User: The target is the RsbT antagonist protein RsbS from Vibrio: MSNTPADMIKVVVHDMSRCLIVPIQEELSVDDAKRVQEVLLDKLGARHVKGVVIDFSGVDIVDSSLWNVFIKLVNMVKVMGSRAAITGLSPGIIASMIDSNMDIGGLTTKRNMEEALEYLRSH
The starting binder is a nanobody: EVQLVESGGGLVQPGRSLTLSCAASGFISDFNFLGWYRQAPGKQRELVAAIFLGQPVYADSVKGRFTISRDNAKNSIYLQMNSLRPEDTALYYCAATDTSPKSKYWGQGTQVTVSS

The predicted pose of the binder on its target:
């Protein structure tokens, strides 16, 4: 009955760049997504954060429901006055997103975590 | 509406190179996805290289050997294929999408055959 406490929410602070890292996992439920949003809002509101990296490295497949959660996260980051960068997108995920007509406009992607953090740090 | 026409396929020996070209009938500079797919007989179509939101991505099977590029002035997309292997034999398709509404454009394909 109780939720698994710590492994469902992972927002990692990167000290040197003052960026938050949000790892996306394939099994992210709607409830998990809401908890990620709440944690992210709290951390963005409570500190000066350069940006947020959303990391898809743990995901092989993206359906429309996970995508909608992700888009809401990106929009929330922008409304809070921060920037978001996406990393970890494989060709298989990209093909799936395109085949499913997912909205990809307005996103910033980087090849890997290092480039994403550098992008957010430098701006 | 945008039409895509591929060219540059052919028969080549293993270890050789080919450059595929994809000419678009309209402006593609604002497209969020420009990609090369391939499909071998009896296999599923796979994305081998793409420029996605301005970033090139590659399938592991071609990384380091294939390079995607574009020339916005010519409305063209290219795939440089080096160190070709027999398993690269396939029909290669160019694909592109704009944003909304969904418009996905496909070429007719160009055959690449890598054989002794």
How does it sit on the target?

Expert: It covers a largely hydrophobic patch. Binder Phe52, in CDR2, lies against target Leu89, Ile94, Met97, Ile104 and Thr109. Binder Phe33, Leu47 and Val57 meet the target helix carrying Ile94, while binder Asn32 and Leu53 touch the target loop at Ile104. In CDR3, Lys104 forms a salt bridge with target Asp99. Numbering is sequential along each chain, with no antibody scheme. All structures and effects on binding here are computed, not measured.

User: What does Asn32→Phe + Gln55→Arg + Lys104→Tyr do to the binder's affinity?

Expert: It lowers predicted affinity sharply. The original residues touch target Ile104, Thr109 and Ile98, respectively, and the variant has no reliable placement. Added bulk or the loss of the salt-bridging lysine could be responsible, but the mutations cannot be separated.

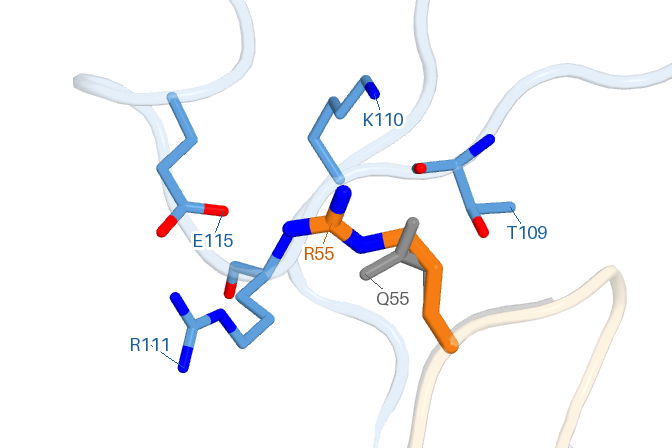
Gln55→Arg overlaid on the earlier pose near target Thr109, Lys110 and Arg111, with the old side chain gray, the new one orange and target residues blue. These views use one predicted model apiece and draw its polar contacts as dashes; the text goes by what most predictions agree on, which may be fewer bonds.

User: Is Val57→Asp deleterious to binding?

Expert: Yes, it is predicted to be severely deleterious. Val57 rests against target Ile94, and with aspartate no convincing complex emerges. A carboxylate probably pays heavily for shedding water beside a nonpolar surface.

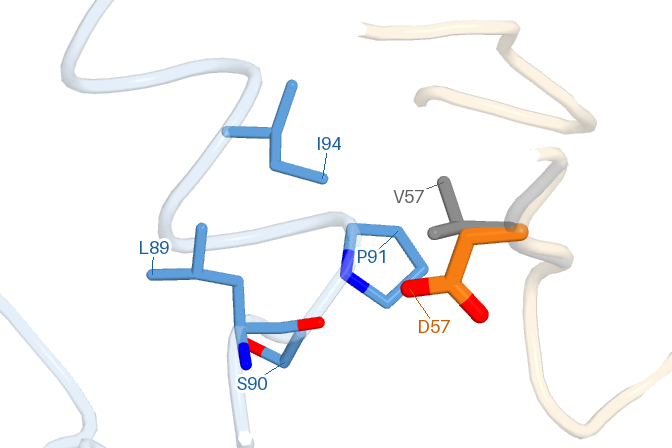
Val57→Asp overlaid on the earlier pose near target Pro91 and Ile94.

User: Does Asn32→Leu + Tyr58→Met hurt binding?

Expert: No, it is predicted to help, and this variant becomes the running best. Position 32 touches target Ile104 before and after, while position 58 only grazes target Pro91. Leucine plausibly suits an isoleucine neighbour better than a polar amide does, though neither mutation is tested alone.

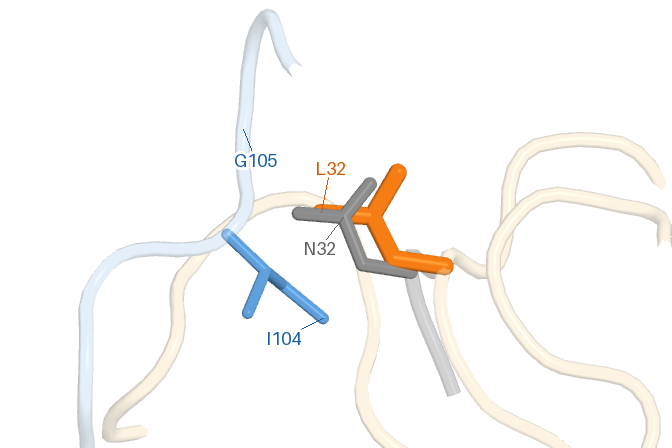
Asn32→Leu beside target Ile104 and Gly105.

User: Following Leu32→Phe, how does the binder compare with the running best?

Expert: It is predicted to bind worse. The ring keeps target Ile104 and also reaches Ile98, but binder Gln55 loses target Thr109. The larger side chain may shift the binder, gaining one contact at the expense of the overall fit.

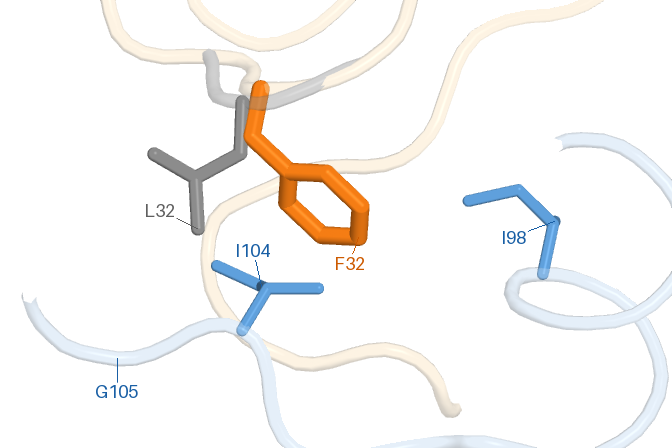
Leu32→Phe beside target Ile98, Ile104 and Gly105.

User: Could Phe52→Arg weaken the interaction?

Expert: Yes, it is expected to weaken it greatly. Phe52 sits among target Leu89, Ile94, Met97 and Ile104, and the arginine variant cannot be placed with confidence. This hydrophobic cluster probably offers little to compensate a buried charge.

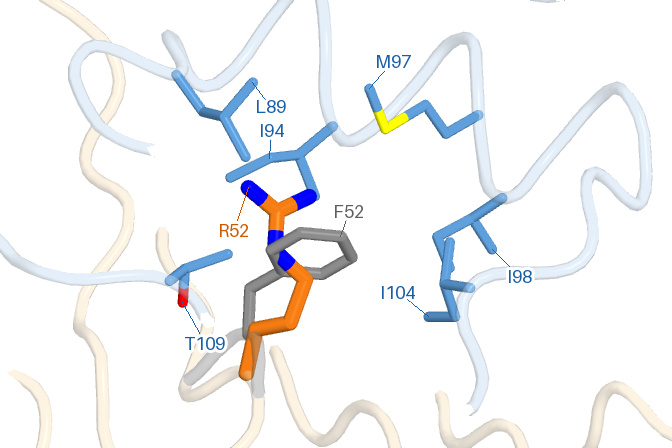
Phe52→Arg overlaid on the earlier pose among target Leu89, Ile94, Met97 and Ile104.

User: Up, down or flat: where does Leu53→Pro take binding?

Expert: Far down, in the prediction. Leu53 contacts target Ile104, Leu107 and Thr109, whereas the variant has no dependable binding mode. Proline has less reach and restricts the backbone, so it may both remove packing and distort CDR2.

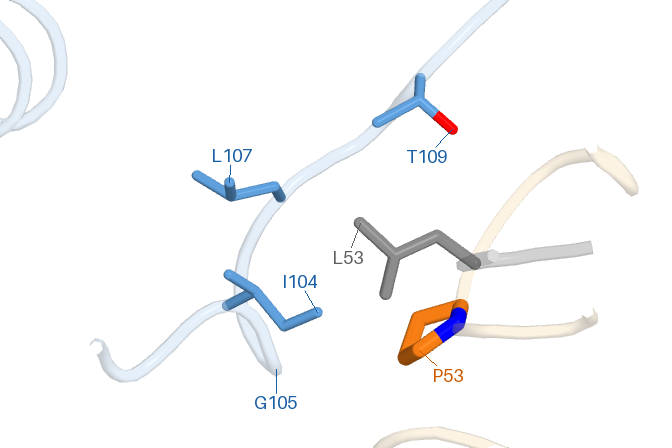
Leu53→Pro near target Ile104, Leu107 and Thr109.

User: What does Pro101→Tyr + Lys104→Thr do to affinity?

Expert: It lowers computed affinity a great deal. Pro101 lies against target Asn101 and Asp103, while tyrosine finds no lasting contact. Lys104 hydrogen-bonds to the backbone of target Ile98, which threonine merely brushes. Binder Gln55 also leaves target Thr109, so several losses may add up.

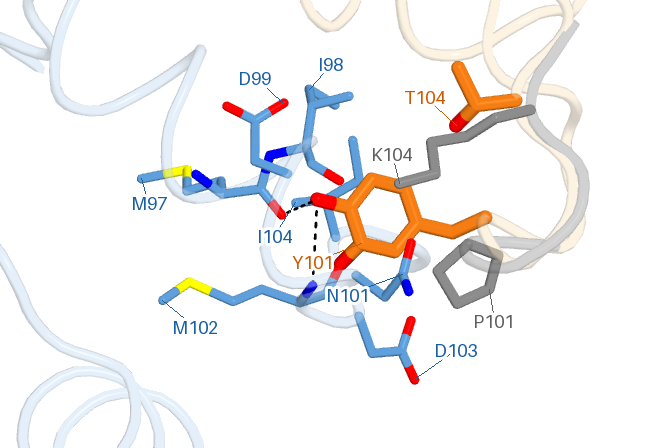
Pro101→Tyr and Lys104→Thr near target Ile98, Asn101 and Asp103.

User: Is Leu32→Gln + Leu53→Met + Val57→Ala deleterious?

Expert: Yes, modelled binding falls. Gln32 still touches target Ile104, but Met53 keeps only target Leu107, and Ala57 holds target Pro91 while losing Ile94. Binder Phe52 and Gln55 both lose target Thr109. Thinner packing across CDR2 is a likely cause.

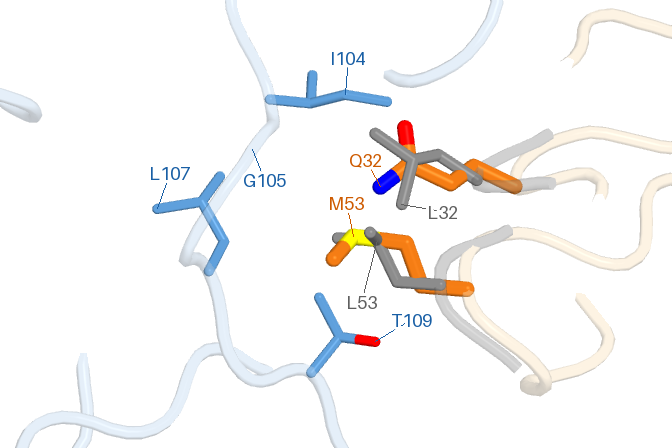
Leu53→Met and Leu32→Gln near target Ile104, Leu107 and Thr109.

User: Does Phe52→Leu + Leu53→Ile + Thr97→Trp hurt binding?

Expert: Yes, predicted binding suffers badly, and the variant's position is uncertain. Phe52 and Leu53 both pack against target Ile104 and Thr109, while Thr97 skims target Ile98. All the replacements are hydrophobic, which suggests that shape matters too.

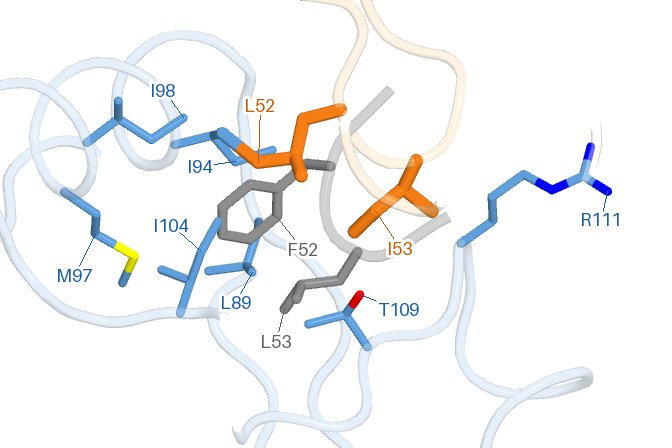
Phe52→Leu and Leu53→Ile near target Ile94, Ile104 and Thr109.

User: Following Phe33→Leu + Phe52→Leu + Lys104→Glu, how does the binder compare?

Expert: It is predicted to bind far worse than the running best, with no settled pose. Two aromatic rings that share target Ile94 give way to smaller side chains, and an acid replaces the lysine near target Asp99. Lost packing and charge repulsion are both plausible.

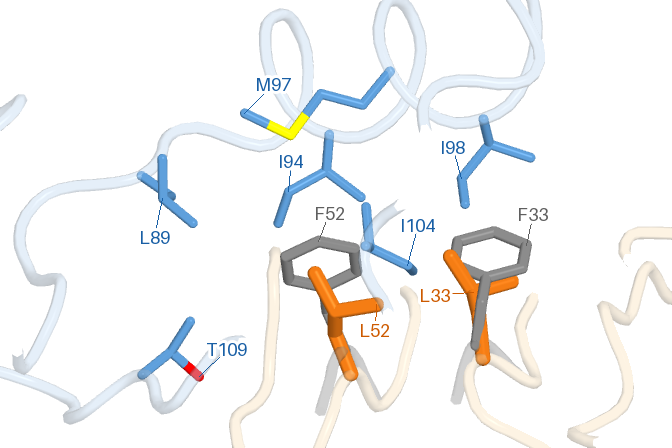
Phe52→Leu and Phe33→Leu overlaid on the earlier pose near target Ile94, Ile98 and Ile104.

User: Could Gln55→Glu + Val57→Asp + Lys102→Gly weaken the interaction?

Expert: Yes, a large loss is expected. In the running best, Gln55 meets target Thr109 and Lys110, Val57 meets target Pro91 and Ile94, and Lys102 grazes target Asn101. The variant yields no trustworthy complex. Asp57 is damaging alone in the starting design, so it may suffice here.

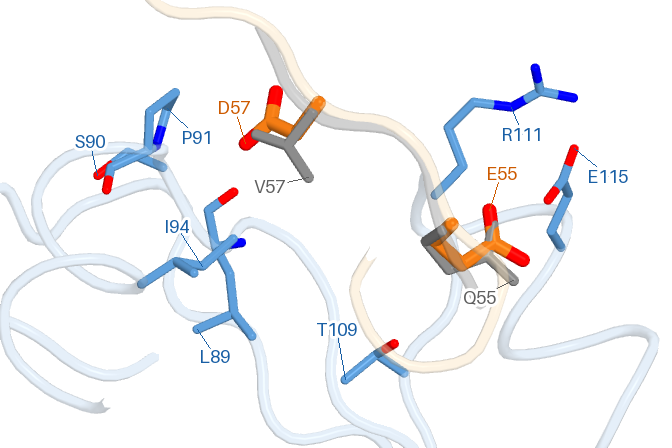
Val57→Asp and Gln55→Glu overlaid on the earlier pose near target Pro91, Ile94 and Thr109.

User: Up, down or flat for Leu32→Tyr + Phe33→Ala + Phe52→Asn?

Expert: Steeply down, as computed. The original residues together cover target Ile94, Ile98 and Ile104, and the variant finds no clear seat. Alanine and asparagine remove much nonpolar surface, which a ring at position 32 apparently cannot replace.

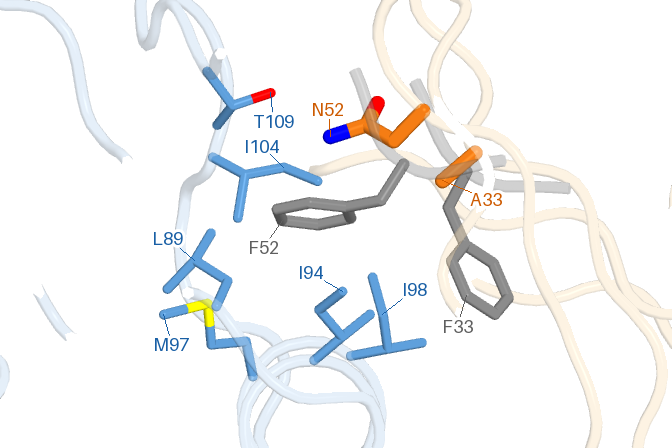
Phe52→Asn and Phe33→Ala overlaid on the earlier pose near target Ile94, Ile98 and Ile104.

User: What does Phe52→Tyr + Leu53→Tyr + Ala59→Met do to affinity?

Expert: It greatly lowers predicted affinity, leaving the new contacts uncertain. Phe52 occupies the hydrophobic cluster, Leu53 lies against target Leu107, and Ala59 hardly reaches target Pro91. A buried hydroxyl at position 52 could be costly, as could the combined bulk.

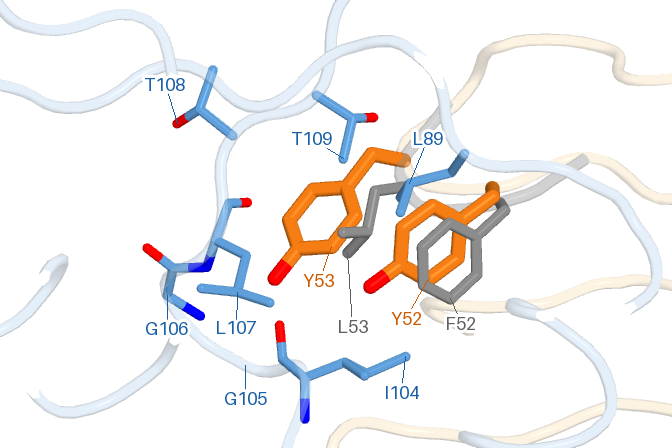
Phe52→Tyr and Leu53→Tyr overlaid on the earlier pose near target Leu89, Ile104 and Leu107.

User: Is Leu53→Tyr + Met58→Trp + Pro101→Gln deleterious?

Expert: No, it is predicted to be about neutral, so the running best stays. Tyr53 keeps the packing against target Leu107 and Thr109 and hydrogen-bonds to the backbone of target Ile104 and Leu107. Trp58 still only grazes target Pro91, and Gln101 trades target Asn101 and Asp103 for Ile104. Binder Tyr37 gains a hydrogen bond to target Asp99, while binder Gln55 loses its contacts, so gains and losses may cancel. Tyrosine can evidently fit at 53, which casts suspicion on the previous variant's other mutations.

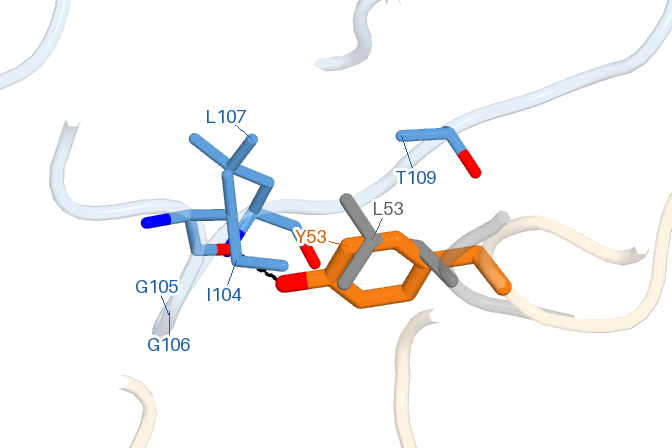
Leu53→Tyr beside target Ile104, Leu107 and Thr109.

User: Does Gln55→Leu hurt binding?

Expert: No, it improves predicted binding and joins Leu32 and Met58 in the running best. Leucine keeps glutamine's contacts with target Thr109 and Lys110 and adds Arg111. These polar residues also carry methyl or methylene groups, which probably give leucine a nonpolar surface to rest on.

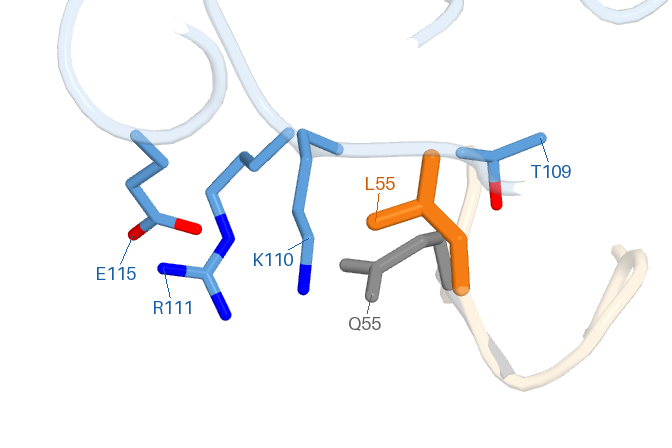
Gln55→Leu beside target Thr109, Lys110 and Arg111.

User: Following Lys104→Val, how does the binder compare with the running best?

Expert: It is modelled to bind worse. In the running best, Lys104 hydrogen-bonds to target Asn101 and the backbone of target Ile98 and Asp99. Valine only packs against Ile98, and binder Leu53 loses target Ile104. That packing seemingly fails to repay the lost interactions.

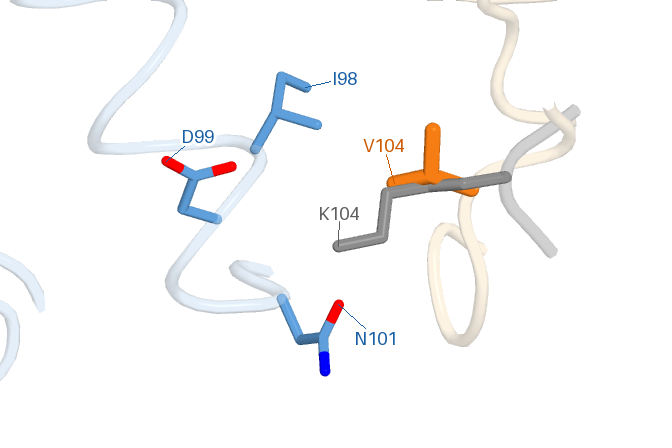
Lys104→Val near target Ile98, Asp99 and Asn101.

User: Could Ser29→Asp + Lys104→Thr weaken the interaction?

Expert: Yes, weakening is predicted. Position 29 has no stable target contact either way. Thr104 gives up lysine's hydrogen bonds and just brushes target Ile98, and binder Leu53 again loses target Ile104. Binder Lys102 picks up target Asn101 and a hydrogen bond to the backbone of target Met102, apparently too little to compensate.

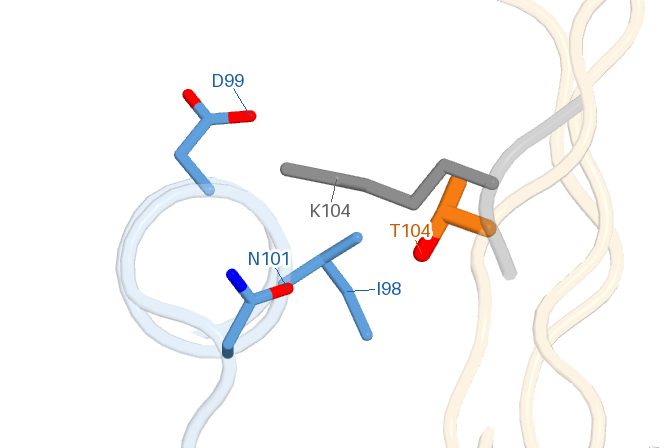
Lys104→Thr near target Ile98, Asp99 and Asn101.

User: Up, down or flat for Ala59→Leu + Asp98→Leu + Lys104→Thr?

Expert: Up, by prediction, and all three mutations enter the running best. Position 59 still skims target Pro91, position 98 still has no steady partner, and Thr104 exchanges lysine's hydrogen bonds for faint contact with target Ile98 and Asn101. The gains appear elsewhere, as salt bridges from binder Arg45 to target Asp99 and binder Lys102 to target Asp103. Meanwhile binder Phe52 loses target Met97, and binder Leu53 loses target Ile104. Removing the binder's Asp98 may favor an approach to these target acids, but no variant isolates it.

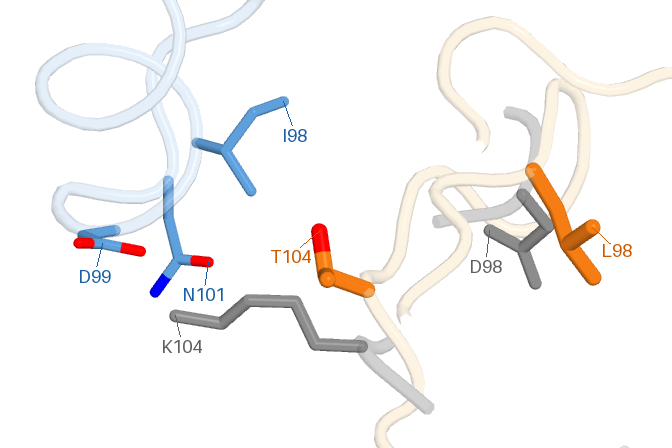
Lys104→Thr and Asp98→Leu near target Ile98, Asp99 and Asn101.

User: What does Phe33→Leu + Leu55→Val + Leu59→Asp do to affinity?

Expert: It lowers predicted affinity. Leu33 retains target Ile98 but loses Ile94, while Val55 and Asp59 keep their predecessors' partners. Binder Tyr37 and Arg45 lose their bonds to target Asp99, and binder Leu47 loses target Ala95. New contacts from binder Phe52 and Lys102 to target Met97, and binder Thr97 to target Ile98, seem not to make up the difference.

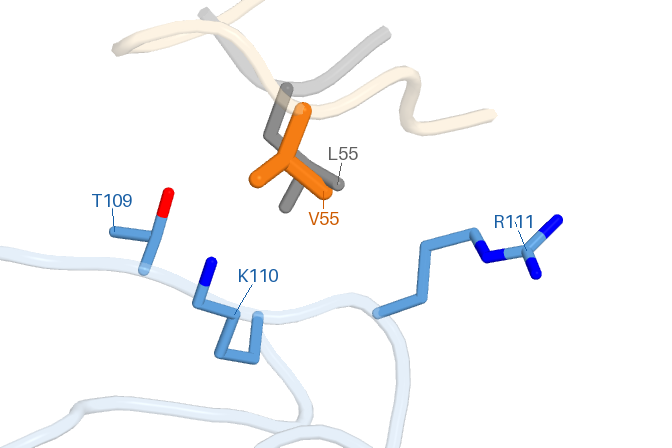
Leu55→Val beside target Thr109, Lys110 and Arg111.

User: Which design is best overall?

Expert: The one carrying Asn32→Leu + Gln55→Leu + Tyr58→Met + Ala59→Leu + Asp98→Leu + Lys104→Thr. It is predicted to bind far better than the start, with a confidently modelled interface.
Its sequence is: EVQLVESGGGLVQPGRSLTLSCAASGFISDFLFLGWYRQAPGKQRELVAAIFLGLPVMLDSVKGRFTISRDNAKNSIYLQMNSLRPEDTALYYCAATLTSPKSTYWGQGTQVTVSS

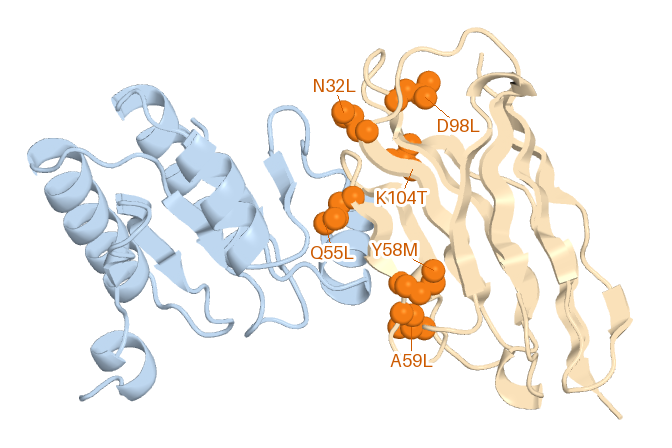
The whole final complex, with the target pale blue, the binder pale orange and side chains that differ from the start as orange spheres.

User: What does this target want from a binder?

Expert: The predictions favor a closely fitted hydrophobic centre. Binder Phe33 and Phe52 together cover target Leu89, Ile94, Ile98 and Ile104, while binder Leu47 and Val57 meet target Pro91 and Ile94. Every variant that replaces either phenylalanine fares worse, although Phe33 is never changed alone.

Around that centre, they favor leucine at binder position 32 against target Ile104, at 53 against target Leu107 and Thr109, and at 55 along target Thr109 to Arg111. Leu55 is the one gain traced to a single mutation, and tyrosine is tolerated at 53 in one combination.

At the edge, they favor partners for the target's acids: binder Tyr37 and Arg45 for target Asp99, and binder Lys102 for target Asp103. Replacing binder Lys104 succeeds only alongside Leu59 and Leu98, where new salt bridges appear.

They disfavor arginine at binder position 52, aspartate at 57, proline at 53 and phenylalanine at 32. That suggests keeping charge out of the hydrophobic centre, preserving the shape of CDR2, and adding bulk only where the neighbouring contacts survive it.